The surface that the nanobody covered on its target, a bacterial phage ABA sandwich domain-containing protein, was a stretch of β-strands bordered by helices and loops. Aromatic and aliphatic side chains lay there among polar and charged ones, including several glutamates.

Target sequence: MTNTPYSVWIEAEQWEQLWNEDDDNTGVVVRFEGGSEWMATFFTYQNIFSMAKKNEETGECLRGSYFWASEMILVRKVTRIDIEVVIKNLLADGTFESVFKLCED

Starting nanobody: EVQLVESGGGLVKPGGSLRLSCAASGFTPYVIVQAWFRQAPGKEREFVSKINWEGIPNYADSVKGRFTISRDNAKNSLYLQMNSLRAEDTAVYYCARHDITPEEMLLIWGQGTLVTVSS

In silico complex, binder last:
């Protein structure tokens, strides 16, 4: 997997408005040559606290007492460079398939 | 082929409320994120709100606390509840979403619904 060419699709880049690199989340899809696609959601650490505060008001997740998501990766900033470095590291250490979810039809 | 159709726009006085709907038709294997954008006359289209595949919502600062995004996966529908409307909210509102298909990642836009907030 580390030597297979891949592309990184970042949801935040597809919208017309700039996102807040310090307090946001974005979906990320890694597509490998050969057609497999793998998904994860990148959150900033700050965004977890922001989500908990919103949940306190909405009642979700026991009014913000906890937060969870499938295939969650936490980063200091959510930029393309930060995301790509994490992906490269996860591929190099062999944990990518434990962290990202394979998209199946 | 997926199509998105917005409805629920109209004329409302400042301080009023409207609920927008976005119905999707066609088969979609994976929906990554669904969103509302708006475009006022003479301005660039701007982000309003999004909700990801896990149901986690995000809002632009200008609408936070006044607008609520929601979805009904069984009805393949996306909603925007707009409260405490202001003249500045006057715009054409678009729903949009990103889907994964076996061939590609699709960005799909609706045709828009007009919201006018006027005295």
């Amino acid at each position: 997997m580390t030597n297979t060419p891949y592309s990184v699709w970042i949801e935040a880049e597809q919208w017309e408005q700039l996102w807040n690199e310090d307090d946001d989340n974005t979906g990320v899809v890694v597509r490998f040559e050969g057609g497999s696609e793998w998904m994860a959601t990148f959150f900033t650490y700050q965004n977890i606290f922001s989500m908990a505060k919103k949940n306190e008001e909405t009642g979700e997740c026991l009014r913000g007492s906890y937060f969870w998501a499938s295939e969650m990766i936490l980063v200091r900033k959510v930029t393309r460079i930060d995301i790509e470095v994490v992906i490269k590291n996860l591929l190099a250490d062999g944990t990518f398939e434990s962290v990202f979810k394979l998209c199946e039809d | 082929e997926v199509q998105l159709v917005e409805s629920g726009g109209g004329l409302v006085k400042p301080g009023g409320s409207l609920r927008l709907s976005c119905a999707a038709s066609g088969f979609t294997p994976y929906v990554i994120v669904q969103a509302w954008f708006r475009q006022a006359p003479g301005k660039e289209r701007e982000f309003v709100s999004k909700i990801n595949w896990e149901g986690i919502p995000n809002y632009a600062d200008s609408v936070k606390g006044r607008f609520t995004i929601s979805r009904d996966n069984a009805k393949n529908s996306l909603y925007l509840q707009m409260n405490s409307l202001r003249a500045e909210d006057t715009a054409v509102y678009y729903c949009a979403r990103h889907d994964i298909t076996p061939e590609e990642m699709l960005l799909i836009w609706g045709q828009g619904t007009l919201v006018t907030v006027s005295s």

Every structure and every effect on binding reported here came from computation, not experiment. Residues are numbered sequentially along each chain, not by an antibody scheme. Each mutant carried one replacement in the baseline, the best binder up to that point, and only improvements were carried forward.

## Met105→Glu

Met105, in the binder's CDR3, rested against the target's Trp9 and Val29 before it was replaced with glutamate. Set against the baseline, the mutant was predicted to bind about the same.

Glu105 kept the Trp9 contact, lost Val29 and formed a salt bridge with target Arg31. The new charge pair may have roughly repaid the lost hydrophobic packing.

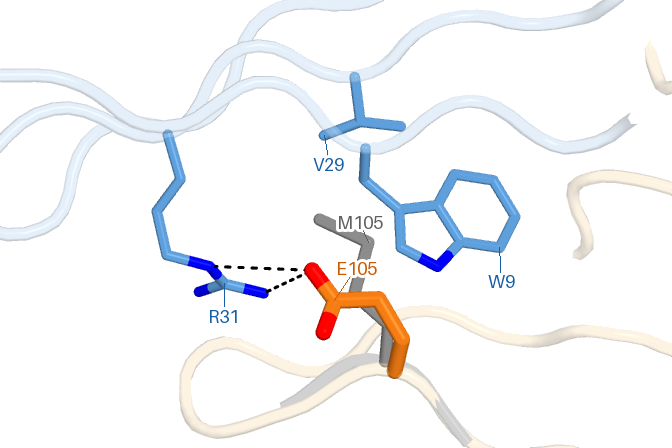
Met105→Glu, with the old side chain in gray, the new one in orange, and target Trp9, Val29 and Arg31 in blue. These views use one predicted model apiece and draw its polar contacts as dashes; a bond that most other predictions lack is treated as absent in the text.

## Leu107→Asn

Asparagine replaced Leu107, a CDR3 residue that lay against target Trp15. When this was modeled, the stability of the complex was essentially unaffected.

Asn107 only grazed target Gln14, while the backbone of binder Pro102 gained a hydrogen bond to target Arg31. Either the leucine contact was worth little or the new bond made up for it.

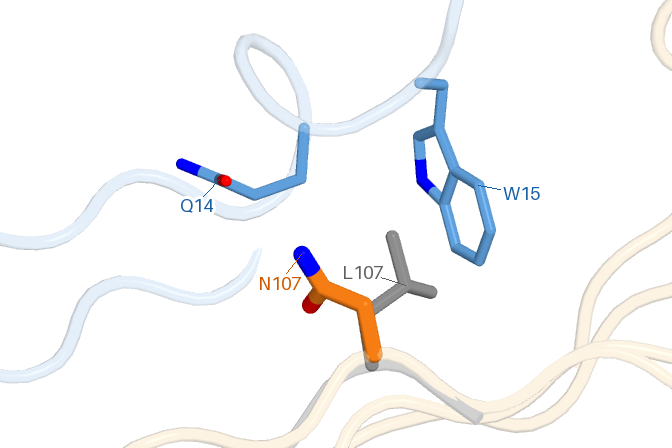
Leu107→Asn beside target Gln14 and Trp15.

## Glu54→Tyr

Glu54 in CDR2 touched the target's Ala69 and Ser70 and hydrogen-bonded to the Ser70 backbone. For this binder, replacing it with tyrosine was predicted to hinder binding.

The mutant could not be placed reliably, so its contacts were unknown. A bulky ring may have been hard to accommodate against this target loop.

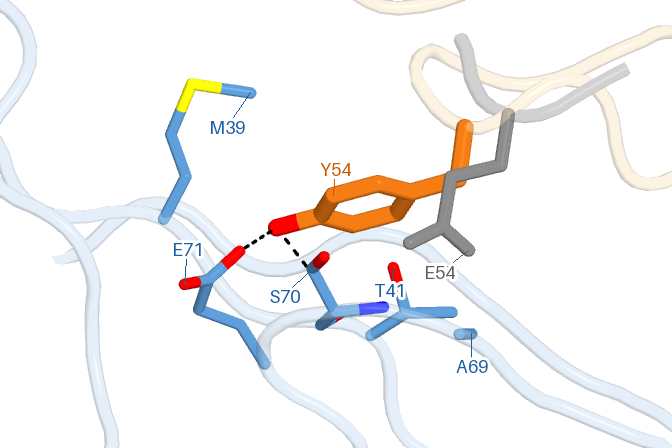
Glu54→Tyr with target Thr41, Ala69, Ser70 and Glu71.

## Met105→Ile

Binder Met105, still in contact with target Trp9 and Val29, was changed to isoleucine. The mutant was predicted to bind tighter than the baseline and took its place.

Ile105 touched the same two residues, so the contacts alone did not explain the gain. A β-branched side chain is less flexible than methionine and may have paid less to settle on this hydrophobic patch.

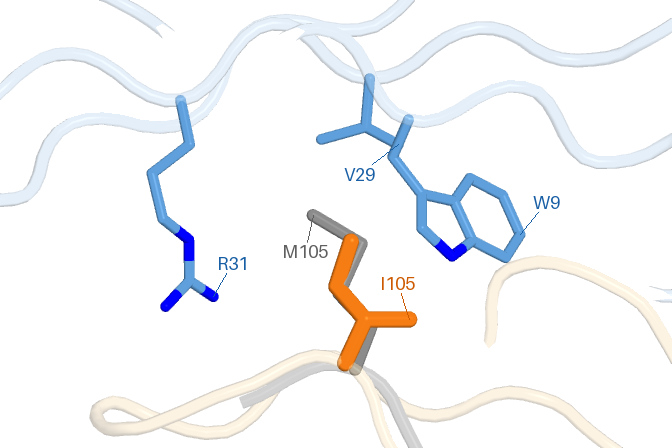
Met105→Ile with target Trp9, Val29 and Arg31.

## Glu54→Gln

In the new baseline, binder Glu54 touched target Ala69 and Ser70, hydrogen-bonded to Thr41 and the Ser70 backbone, and sat near the like charge of Glu71. When glutamine was modeled in its place, the complex was stabilized, and the replacement was kept.

Gln54 retained both hydrogen bonds, though not the packing. Binder Ile32 also exchanged a contact with target Met39 for one with Val29. The likeliest benefit was that a neutral amide of similar shape preserved the bonding without repelling Glu71.

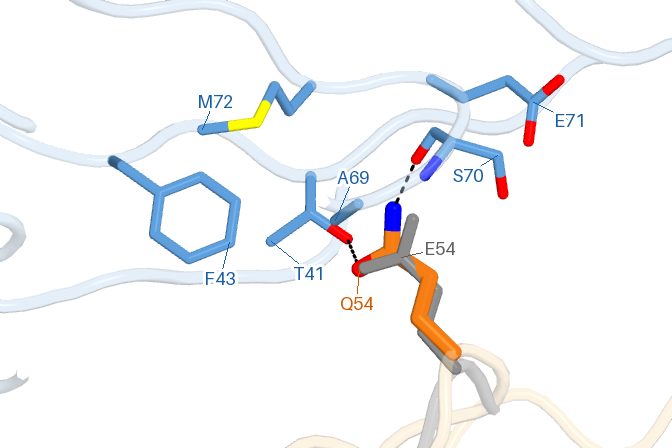
Glu54→Gln among target Thr41, Ala69, Ser70 and Glu71.

## Ala35→His

Ala35 in CDR1, whose methyl group met target Trp15, was replaced with histidine. The computed effect was to hinder binding.

His35 both touched and hydrogen-bonded to Trp15, and binder Trp109 reached the same ring. These added contacts did not account for the loss. Crowding, or the cost of burying a polar ring, may have outweighed them.

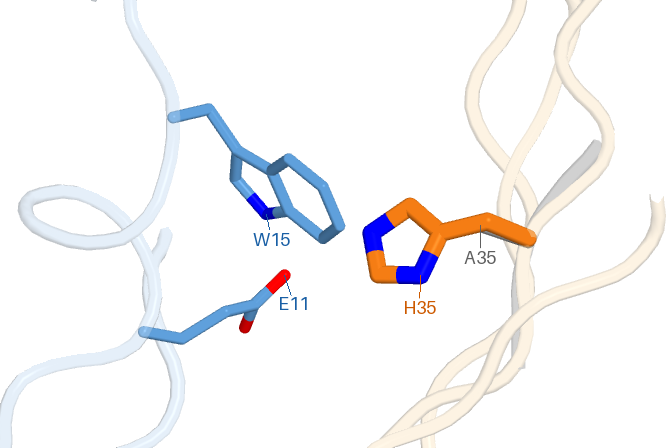
Ala35→His next to target Glu11 and Trp15.

## His98→Ala

His98 in CDR3 contacted the target's Trp9, Gln14 and Trp15 and was cut back to alanine. Mutant and baseline were predicted to bind about equally.

Ala98 reached only Trp9. Elsewhere, binder Lys50 gained a hydrogen bond to the backbone of target Asn25 and binder Trp109 met Trp15, while binder Phe47 lost its packing against target Gln17. The histidine ring seemed dispensable, perhaps because other residues compensated.

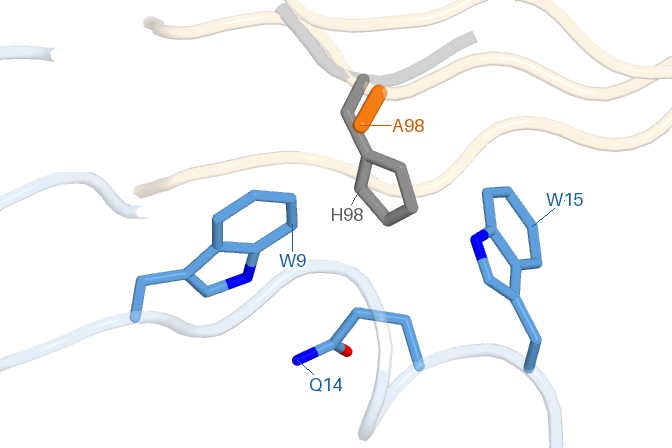
His98→Ala with target Trp9, Gln14 and Trp15.

## Glu104→Asp

Glu104 in CDR3, which hydrogen-bonded to target Arg31 through its own backbone, was shortened to aspartate. The modeled complex was about as stable as before.

Asp104 made the same bond. A main-chain contact would probably be indifferent to one methylene fewer in the side chain.

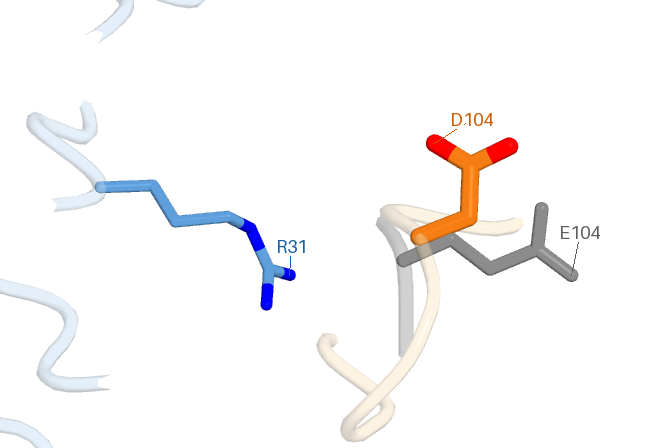
Glu104→Asp near target Arg31.

## Val33→Ala

Val33 in CDR1 sat against the target's Glu11 and Trp15. Trimming it to alanine was predicted to hurt binding.

Ala33 still touched Glu11 but no longer reached Trp15, and binder Ile32 lost target Val29. A salt bridge appeared between binder Arg45 and target Glu16, but apparently did not repay the missing nonpolar contact.

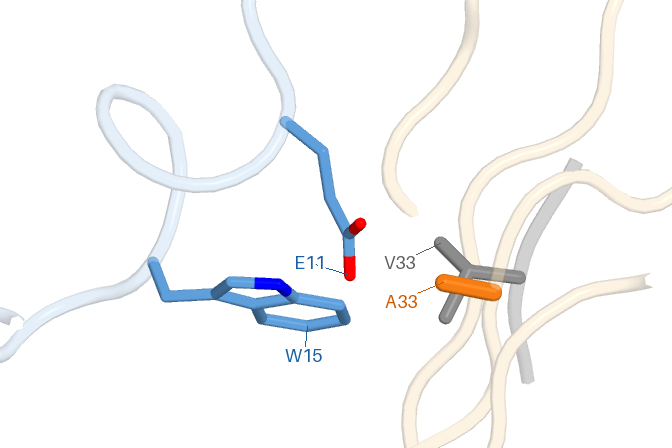
Val33→Ala beside target Glu11 and Trp15.

## Pro102→Glu

Glutamate replaced Pro102, a CDR3 residue whose backbone hydrogen-bonded to target Arg31. Predicted binding was about level with the baseline.

Glu102 preserved that bond and brought its charge near target Asp105. Any repulsion seemed small, possibly because solvent screened it. As at binder position 104, the contact with Arg31 survived a change of side chain.

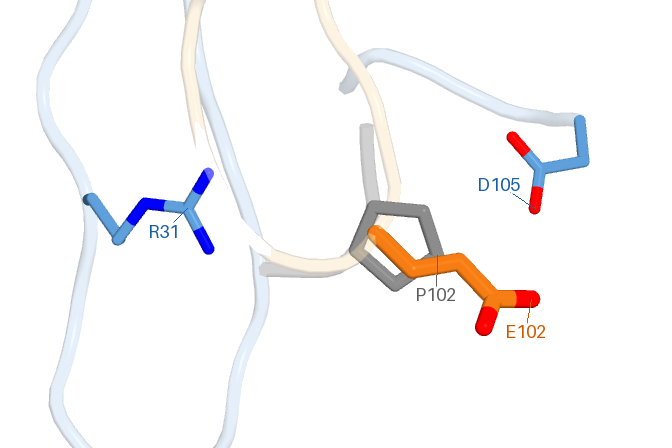
Pro102→Glu with target Arg31 and Asp105.

## Gln54→Tyr

Binder Gln54, hydrogen-bonded to target Thr41 and the Ser70 backbone, was replaced with tyrosine. In the model, the complex was greatly destabilized.

Once again, tyrosine here gave no trustworthy binding geometry. The two results together suggested that a large aromatic ring could not stand in for a slender polar side chain, though no contacts were available to confirm this.

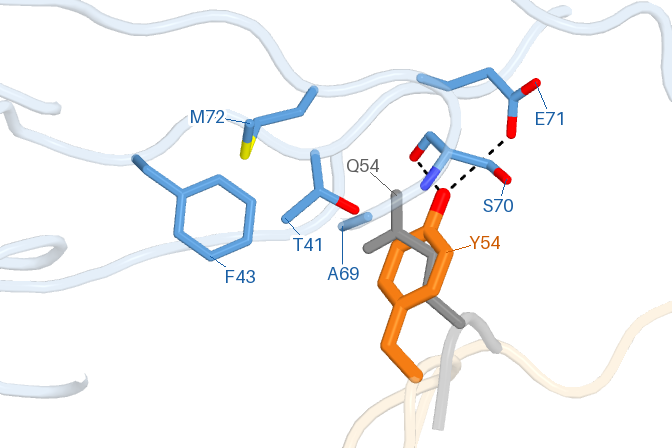
Gln54→Tyr among target Thr41, Phe43, Ser70 and Glu71.

## Pro57→Thr

Pro57 in CDR2 made only glancing contact with target Glu60. Replacing it with threonine was predicted to help binding greatly, and this mutant became the baseline.

Thr57 hydrogen-bonded to the target's Lys54 and Glu60 through its side chain, and to Lys54 through its backbone. Further packing appeared between binder Ile56 and target Ala69, binder Tyr59 and target Lys54, and binder Lys64 and target Glu57, although binder Ile32 lost target Val29. Proline has no hydroxyl and restricts the backbone, so threonine probably both supplied a partner for these charged residues and let the surrounding segment settle closer.

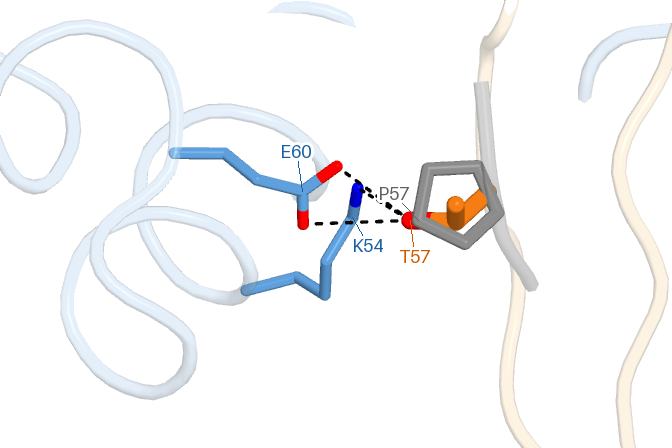
Pro57→Thr with target Lys54 and Glu60.

## His98→Leu

Binder His98, lying against target Trp9, Gln14 and Trp15, was changed to leucine. The mutant was predicted to bind more weakly than the baseline.

Leu98 touched the same residues, but the backbone bond from binder Pro102 to target Arg31 disappeared. Since alanine had been tolerated, loss of the ring was an unlikely cause. Leucine's branched shape may instead have nudged CDR3 out of position.

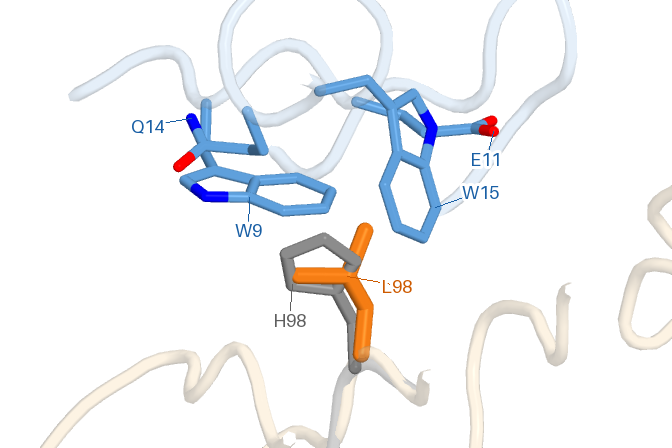
His98→Leu with target Trp9, Glu11, Gln14 and Trp15.

## His98→Met

The same binder histidine, with its contacts to target Trp9, Gln14 and Trp15, was next replaced with methionine. Modeling showed no appreciable change in the stability of the complex.

Met98 kept those contacts and added target Glu11, while binder Trp53 gained target Thr41. A flexible, unbranched chain may have fitted where leucine did not, but the extra contacts brought no evident benefit.

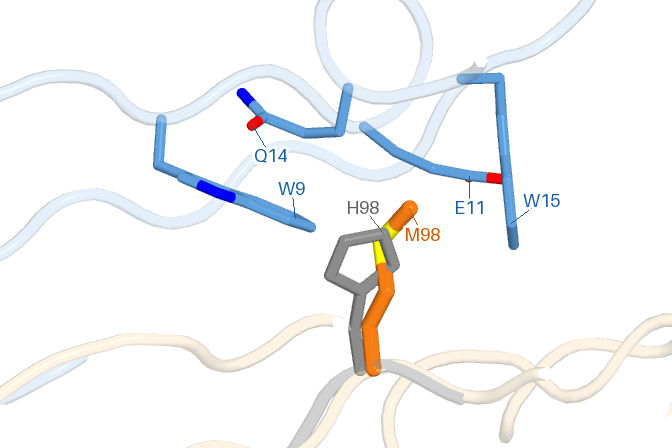
His98→Met with target Trp9, Glu11, Gln14 and Trp15.

## Lys50→Ile

Lys50 in CDR2 formed a salt bridge with target Glu11. Isoleucine in its place was predicted to hinder binding severely.

Ile50 lay against target Trp15 and Leu18, and the binder shifted on the target. Binder Ile56, Tyr59 and Lys64 lost the contacts that had arrived with Thr57. The salt bridge may therefore have helped to fix the binder's orientation, a role that hydrophobic contact did not fill.

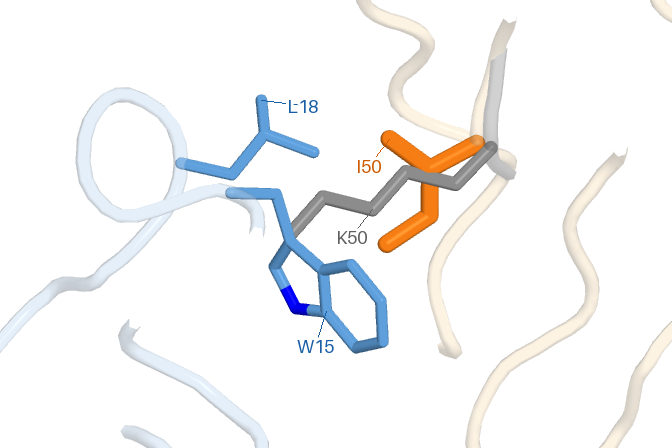
Lys50→Ile near target Trp15 and Leu18, with the old binder laid onto the new pose.

## Lys50→Tyr

Binder Lys50, the partner of target Glu11, was then replaced with tyrosine. Against the baseline, predicted binding was far weaker.

Tyr50 hydrogen-bonded to target Asn25 but offered Glu11 no countercharge. Two very different neutral side chains had now fared badly, which pointed to the positive charge as the important feature.

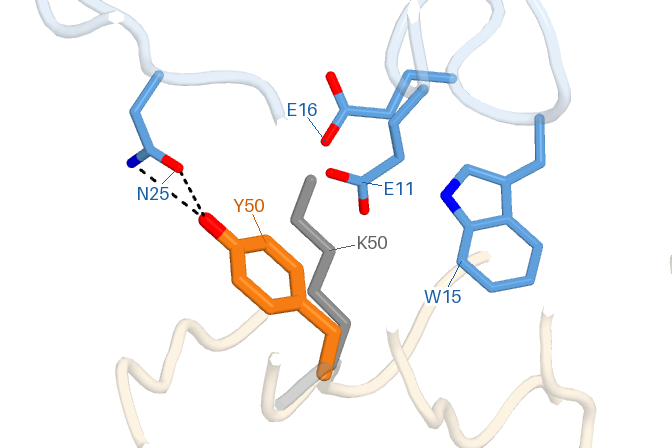
Lys50→Tyr among target Glu11, Trp15, Glu16 and Asn25.

## Gln54→His

In this baseline, binder Gln54 hydrogen-bonded to target Thr41 and to the backbones of Ser70 and Glu71. When histidine was modeled there, the complex was strongly destabilized.

His54 touched target Ala69 and Ser70 and kept only the bond to the Ser70 backbone. Binder Ile56 also lost Ala69, and binder Lys64 lost target Glu57. The rigid ring probably could not reproduce the reach and bonding geometry of glutamine, in line with the tyrosine results.

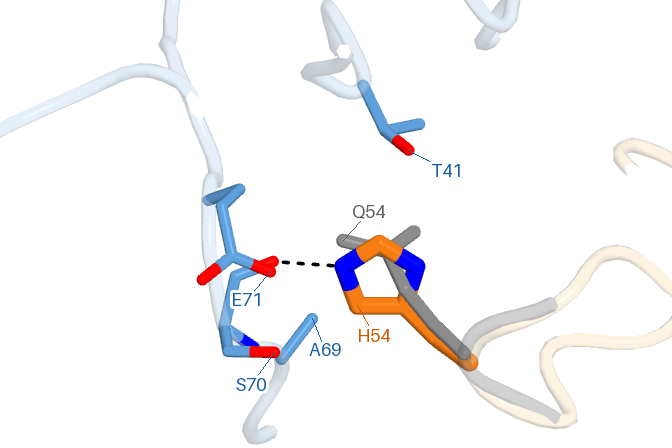
Gln54→His with target Thr41, Ala69, Ser70 and Glu71.

## Asn58→Tyr

Asn58 in CDR2, hydrogen-bonded to target Asn25, was replaced with tyrosine. For this binder, the change was predicted to impair binding.

Tyr58 gave up that bond and leaned on target Met51. Binder Trp53 gained target Thr41, while binder Lys64 lost target Glu57. The small, specific polar contact seemed to be worth more than the packing that replaced it.

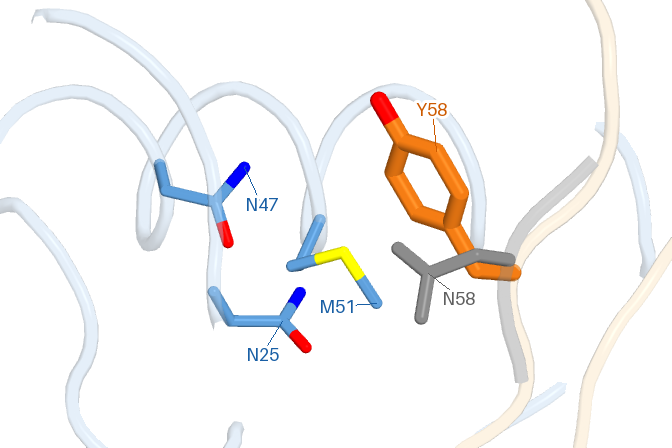
Asn58→Tyr with target Asn25, Asn47 and Met51.

## The final baseline

The best design overall was the Pro57→Thr mutant, which also carried Met105→Ile and Glu54→Gln. It was predicted to bind far better than the starting nanobody, and its interface was modeled with confidence.

Final nanobody: EVQLVESGGGLVKPGGSLRLSCAASGFTPYVIVQAWFRQAPGKEREFVSKINWQGITNYADSVKGRFTISRDNAKNSLYLQMNSLRAEDTAVYYCARHDITPEEILLIWGQGTLVTVSS

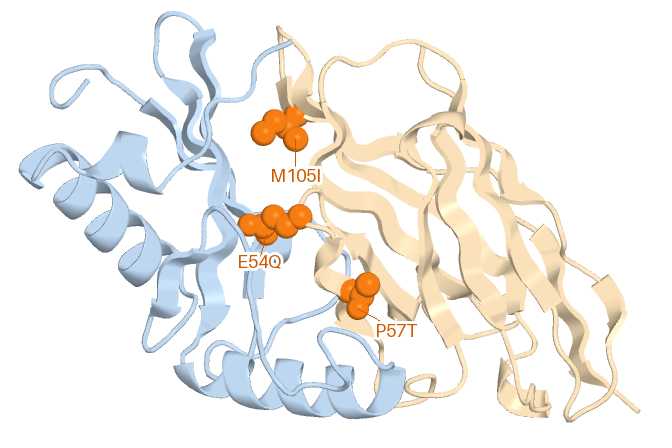
The final complex, with the target in pale blue, the binder in pale orange, and the side chains of binder Gln54, Thr57 and Ile105 as orange spheres.

## What this target wants from a binder

In CDR2, the predictions favored well-matched polar side chains. These were a positive charge at position 50 for target Glu11, a neutral glutamine at 54 for target Thr41 and the Ser70–Glu71 backbone, a threonine at 57 for target Lys54 and Glu60, and a small amide at 58 for target Asn25.

On the nonpolar patches, they favored compact aliphatic residues: binder Ile105 against target Trp9 and Val29, and binder Val33 and Ala35 against target Trp15. Parts of CDR3 were more permissive. Positions 102 and 104, which held target Arg31 through the backbone, tolerated the replacements tried, as did 107, and position 98 accepted alanine or methionine.

The predictions argued against removing the binder's charge at 50, placing a ring at 35, 54 or 58, leaving an acid at 54, shrinking Val33, or putting leucine at 98. Added contacts alone were a poor guide to predicted binding, especially when they came at the cost of an existing salt bridge or hydrogen bond.